Biochemist: A phenylalanine set among acidic side chains marks this site on a CHAD domain-containing protein from Cyclobacteriaceae. The target sequence is: MQTKVSPVFSVFEKSHQEAIQLFFELSKRIRSKKAGQLYDKLLYLELFADLIGKIHFEQKELSNQLIRDFRPLEKDLKKIIRLKAVEQGLEKRQSNLAIRYNSYEQFIQTHKRGLHKVAFDRIVGSTTLEWSQLLDQVKKSSKGIKVLEVSTAIHQLVQDELEFFELEWKKGMDSRAYKDLHLGLQKIMKLEQLLGHLGLNPIFIARIHTEMKQMIDSLDSWYVNHLEIQFLSQFLAEKPKVSQKYLDWAKELKQKKKGLSSVIEKQASQLFAKILG

The starting minibinder, 94 residues long, is: GDERERLRDRIKEAVYRVAFRLRDQAHRAVRAFAAAGGASFATRAEFRSLNVYFRYYVIRIKYAIADDDDVDYRDVVQSLVEAAKLERELRRVL

In silico complex, binder last:
Amino acid sequence: MQTKVSPVFSVFEKSHQEAIQLFFELSKRIRSKKAGQLYDKLLYLELFADLIGKIHFEQKELSNQLIRDFRPLEKDLKKIIRLKAVEQGLEKRQSNLAIRYNSYEQFIQTHKRGLHKVAFDRIVGSTTLEWSQLLDQVKKSSKGIKVLEVSTAIHQLVQDELEFFELEWKKGMDSRAYKDLHLGLQKIMKLEQLLGHLGLNPIFIARIHTEMKQMIDSLDSWYVNHLEIQFLSQFLAEKPKVSQKYLDWAKELKQKKKGLSSVIEKQASQLFAKILG
Amino acid sequence: GDERERLRDRIKEAVYRVAFRLRDQAHRAVRAFAAAGGASFATRAEFRSLNVYFRYYVIRIKYAIADDDDVDYRDVVQSLVEAAKLERELRRVL
């Protein structure tokens, strides 16, 4: 007997259709902003699979399929997005200071071409079978799921992240904690987005949501700065001698990291006092 | 090169599978504990604390292996050991 498809499946199906469209467009032109859009869609679809697995305990194969079938593509796209952020940082610095970093620019472009080739080869070498199998599995797994059950699972996942933050905060903040906090806050924002798509009220009041967004923006800046340090360090490690402008820039990036960390720690202290206490 | 990257990906997938099995086992324990009823305040507090720390290590593992460039595999393995220990403790309290 065929049952009515849940509202959760309808939201999943729309996101799945958008992801396949982005996947198809990338098979035609890998060098587009659609790589970032597809990456975001893959994360959103993975979140759905996690929610279904939380509600229907026996649906663990759905999460395993996403890890196996889509993780390589997710990883390829993530690398492209990260390198684009580093490239944009170089472009801004060259423009703002009227300084050229030609060897570093070539280093970045060589890596960028490699990342695009790997991602393109994966996309054009793939079939749509994995996409249809995922949709079919989620359709079956979401039968009978009520919107209230999804709301309960989302609230539990948010609580899990808040308890995670509390324990990470007690440990003290290092680079690992910043990365974890960045991921966790982004997950909370995606879960609130899903509540909205289902016509449900948000968990946090508008002011807390604004503070979370402000902290995510600071963590975004911190993470880009972290990547800039990482890539410049890789470049410098491969060169026997570099001009002083590279060493000056590396020093400035490390100093900027200290300033961004200070802002984040203040924001975290204020935010956690409101949501953990 | 490519061989080292494939090995890393296999390790990450194995860690995910183990973490997910532990999560599923812990979830069954949570449901069984709730269904049993009658636990003292102290026993309920102990079970909740164990579950909070268990979920902490699962999240820590997931976030650690999401970072392709700087995965501290010693920390990942230690976190997995802690998660497994906590899952056993959840069953013991049950």

Structural biologist: That is target F164, which meets binder helix 2. Binder helix 1 runs from target K79 to F57. Every structure and binding outcome here comes from computation rather than experiment.

Biochemist: Does D24R+I59V in the binder raise, lower or preserve binding?

Structural biologist: It lowers predicted binding sharply. R24 trades packing on target F57 for a salt bridge with E58. V59 still meets target D160 and F164, with one carbon fewer, while binder Y16 and R28 lose their contacts. Thinner packing may be the cost, but either substitution could be responsible.

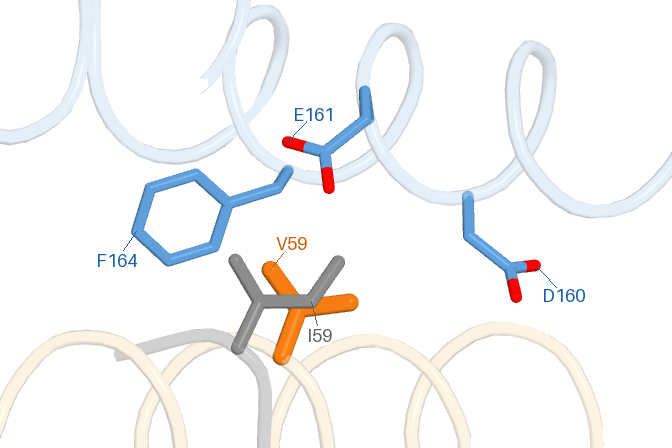
I59V beside target D160, E161 and F164, with the old side chain gray, the new one orange and target residues blue. These views use one predicted model apiece and draw its polar contacts as dashes; the text follows the consensus of the predictions, so the two can differ.

Biochemist: Is A45R+R55K an improvement or a regression?

Structural biologist: A predicted improvement, and it becomes the working design. On helix 2, K55 keeps the salt bridges to target D160 and E163 and adds packing against D160, so lysine may fit this acidic patch better. Position 45 has no lasting contact either way, though it could still contribute.

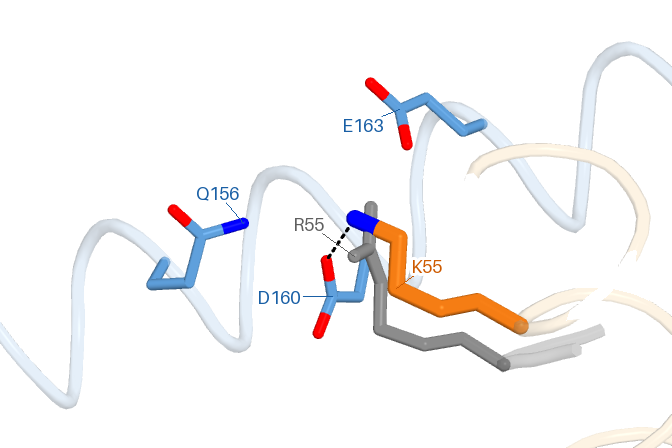
R55K beside target Q156, D160 and E163.

Biochemist: What's the likely effect of V52Y+Y56L?

Structural biologist: Likely a large loss, with no reliable placement of the binder. In the working design, V52 rests against target E163, and Y56 spans target F164, L167 and E168. Leucine lacks the ring and hydroxyl that probably suit this partly greasy, partly charged surface, although added bulk at 52 might also matter.

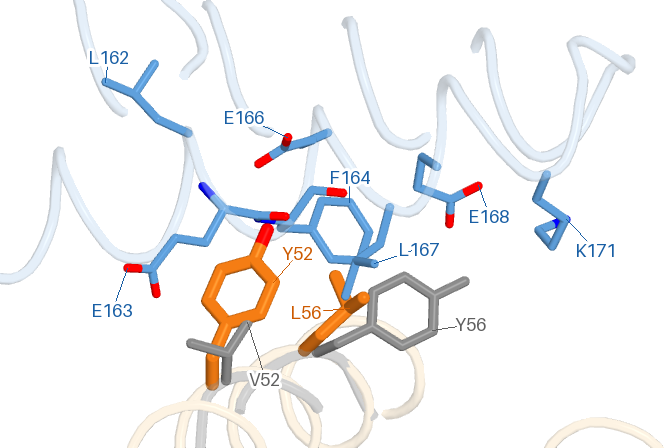
V52Y+Y56L laid onto the earlier pose, near target E163, F164, L167 and E168.

Biochemist: Would you keep D9F+D70Y or drop it?

Structural biologist: Drop it; predicted binding suffers. F9 settles against target P72, where D9 only grazed K75. In the binder loop, Y70 gives up a salt bridge to target K179 for glancing contact, and binder E5 loses its bridge to target K75. The new packing apparently cannot repay those charge pairs.

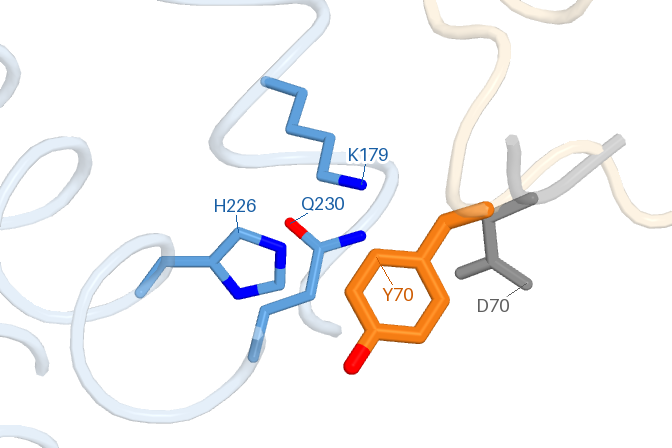
D70Y beside target K179, H226 and Q230.

Biochemist: Which way does F20G+F41A move binding?

Structural biologist: Upward, in the prediction, so both carry forward. F20 only brushed target N64, and F41 had no steady contact; neither replacement has one. Elsewhere, binder R28 regains target F57, and Y56 adds a hydrogen bond to target K171. The helices may settle better without the rings, but contacts at the substituted positions don't explain the gain.

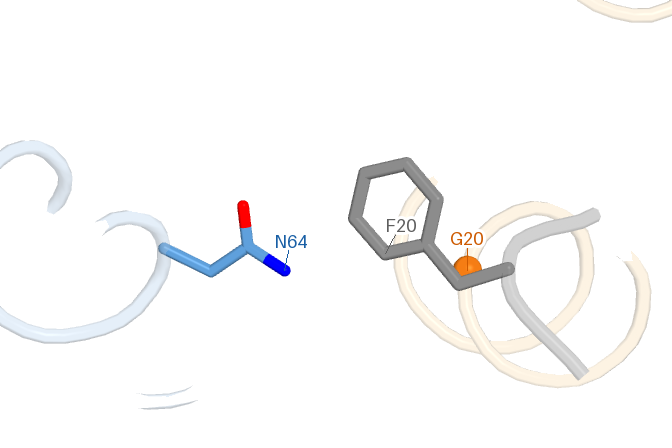
F20G beside target N64.

Biochemist: Is Y56M+I59K a step forward or back?

Structural biologist: A long step back in predicted binding, and the pose becomes uncertain. Methionine cannot reproduce Y56's hydrogen bonds to target E168 and K171, and lysine puts a charge where I59 met target F164 and D160. Both plausibly disrupt the packing around F164.

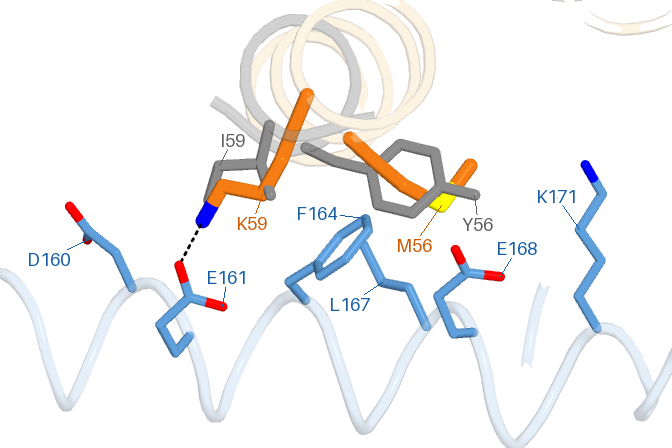
Y56M+I59K beside target D160, F164, L167, E168 and K171.

Biochemist: What should I expect from V52Y+D70E?

Structural biologist: Likely a loss in binding. Y52 keeps valine's contact with target E163, reaches L167 and hydrogen-bonds to E166. E70 retains the bridge to target K179 and adds hydrogen bonds to H226 and Q230. These richer contacts leave the decline unexplained.

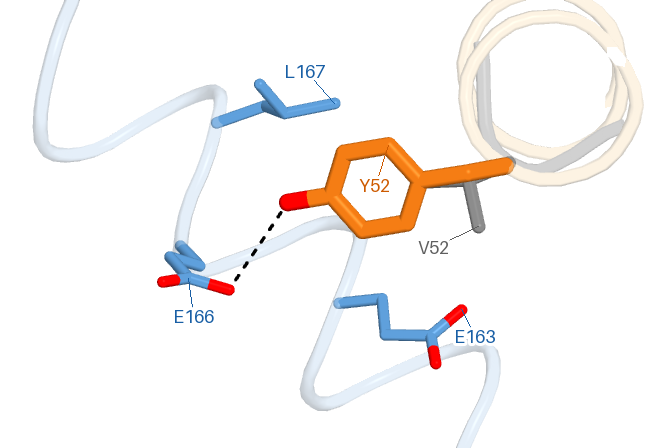
V52Y beside target E163, E166 and L167.

Biochemist: Does E5L+R28Y+D68V stay or go?

Structural biologist: It goes; modelled binding falls steeply. L5 loses the salt bridges to target K75 and K79. Y28 lies against target F57 as arginine did, and V68 extends its packing from target K75 to K78 and K79. Removing two acids beside this lysine cluster is the probable cost, though no substitution is isolated.

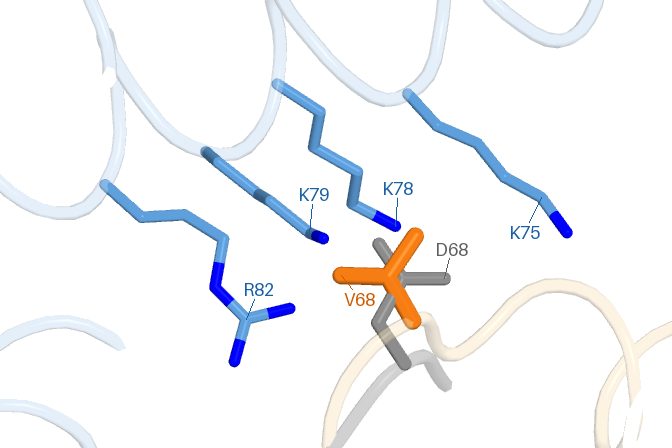
D68V beside target K75, K78, K79 and R82.

Biochemist: Does D24H+A64L strengthen, weaken or preserve binding?

Structural biologist: It is predicted to weaken it. D24 packed against target F57 and paired with K60, whereas H24 only skims them. L64 presses on target R176, which alanine hardly reached. The binder shifts, and its R60 loses a backbone hydrogen bond with R176, perhaps because leucine crowds that spot.

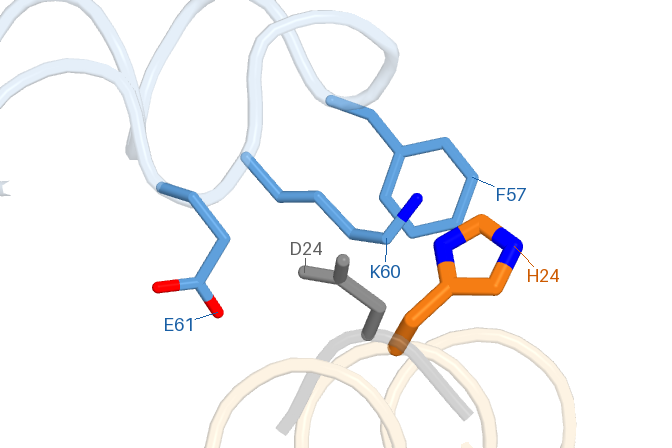
D24H beside target F57, K60 and E61.

Biochemist: Is E5D+I59M better or worse than the working design?

Structural biologist: Worse, as computed. D5 keeps the charge but loses the bridges to target K75 and K79, suggesting that reach matters. M59 adds target E161 to its contacts with D160 and F164, while binder Y63 loses target G184. Either change could account for the result.

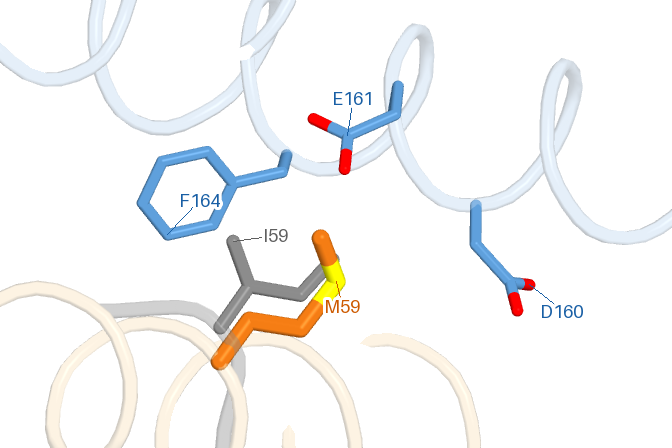
I59M beside target D160, E161 and F164.

Biochemist: What is K55A+I59M+R60E likely to do?

Structural biologist: Cause a large predicted loss, leaving no dependable pose. Alanine cannot bridge to target D160 and E163 as K55 did, and E60 puts an acid where arginine paired with target E168. The previous variant stayed in place with I59M, so I suspect the charge changes.

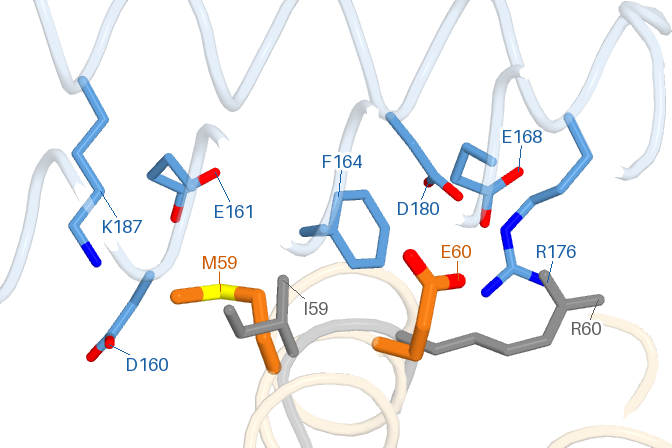
R60E+I59M laid onto the earlier pose, near target D160, F164, E168 and R176.

Biochemist: Keep or drop K12D+Y16L+D24V?

Structural biologist: Keep it as the working design; predicted binding improves. K12 sat near the like charge of target K75, whereas D12 bridges to both K75 and R71. L16 nestles against target I67 and R71, where tyrosine had only a faint contact left. V24 gives up a salt bridge but packs against target F57, E58 and K60. Helix 1 seems better matched in charge and shape, though the credit cannot be divided.

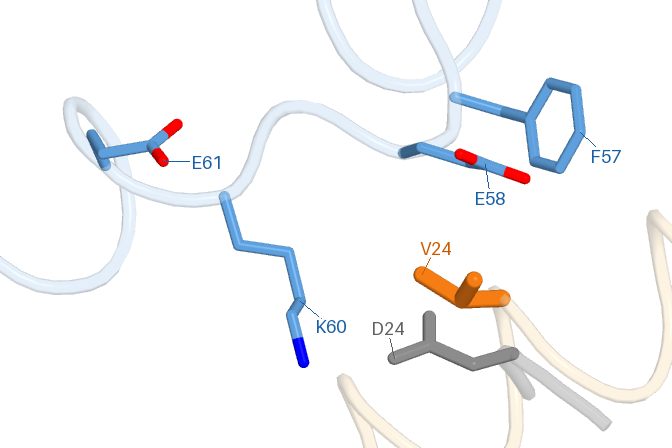
D24V beside target F57, E58 and K60.

Biochemist: With R60F+D75Y, does binding rise, fall or hold?

Structural biologist: It falls heavily in the model, and the binder adopts a different pose. R60 had paired with target E168, and D75, on helix 3, with target R176. Now F60 lies against target Q230, S233 and Q234, while Y75 scarcely reaches target E238. The lost salt bridges probably helped orient the binder.

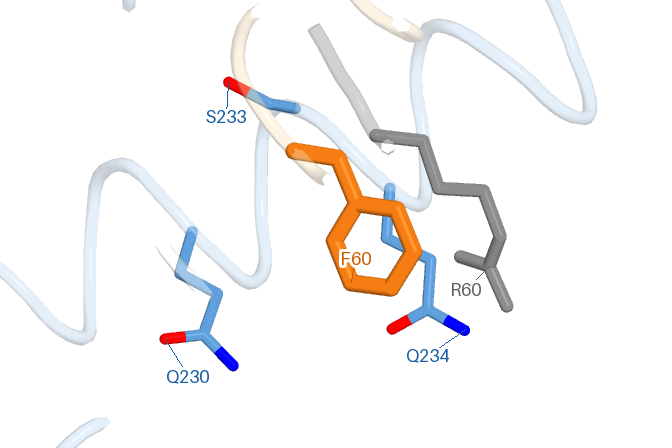
R60F with the old binder laid onto the new pose, near target Q230, S233 and Q234.

Biochemist: Is R23T+H27L an advance or a setback?

Structural biologist: Neither; predicted binding is on par, so the working design stands. T23 loses arginine's hydrogen bonds to the backbone of target G53 and F57, while L27 covers F57 as histidine did. Those bonds may be dispensable, or leucine may offset their loss.

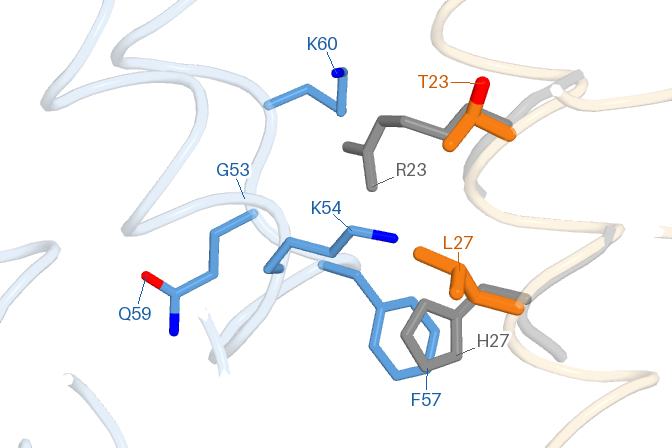
R23T+H27L beside target G53 and F57.

Biochemist: And the likely effect of A64Q+D69L?

Structural biologist: A large expected loss, with no convincing placement. D69 packed against and paired with target R82, and leucine has no charge to offer. Glutamine adds bulk where A64 just touched target R176. Either could unsettle the end of helix 2 and the following loop.

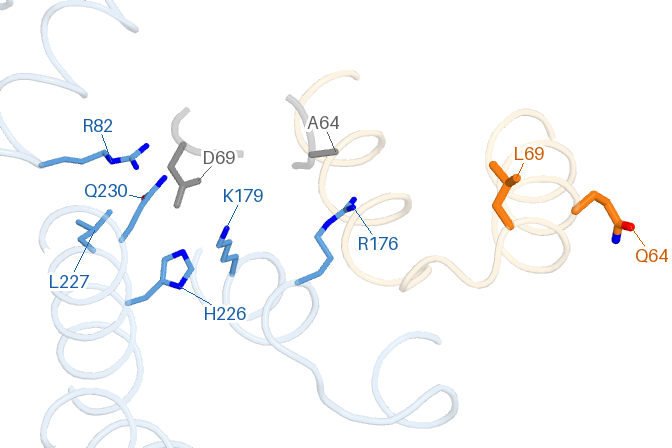
A64Q+D69L laid onto the earlier pose, near target R82, R176 and K179.

Biochemist: Which design comes out best overall?

Structural biologist: The one carrying K12D+Y16L+F20G+D24V+F41A+A45R+R55K. It is predicted to bind far better than the start, with a confidently modelled interface. Its sequence is: GDERERLRDRIDEAVLRVAGRLRVQAHRAVRAFAAAGGASAATRREFRSLNVYFKYYVIRIKYAIADDDDVDYRDVVQSLVEAAKLERELRRVL

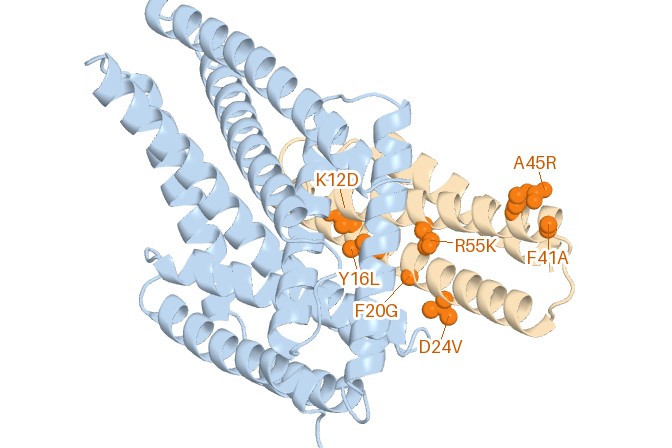
The final complex, with the target pale blue, the binder pale orange and side chains that differ from the start as orange spheres.

Biochemist: So what does this target want from a binder?

Structural biologist: Substitutions came in groups, so individual preferences are inferences. The predictions favor binder Y56, I59 and Y63 packed around target F164, with the tyrosines also supplying hydrogen bonds. Flanking them, positive residues at 55 and 60 pair with target D160, E163 and E168.

They also favor acids facing the target's basic residues: glutamate at binder position 5, and aspartate at 12, in the loop at 67 to 69, and at 75. Modest hydrophobic side chains suit 16 and 24, against target I67 and F57, while 23 and 27 appear tolerant. Avoid stripping or reversing the charge pairs at 5, 55, 60, 69 and 75, replacing the ring at 56, enlarging 64, or assuming that extra contacts mean better predicted binding.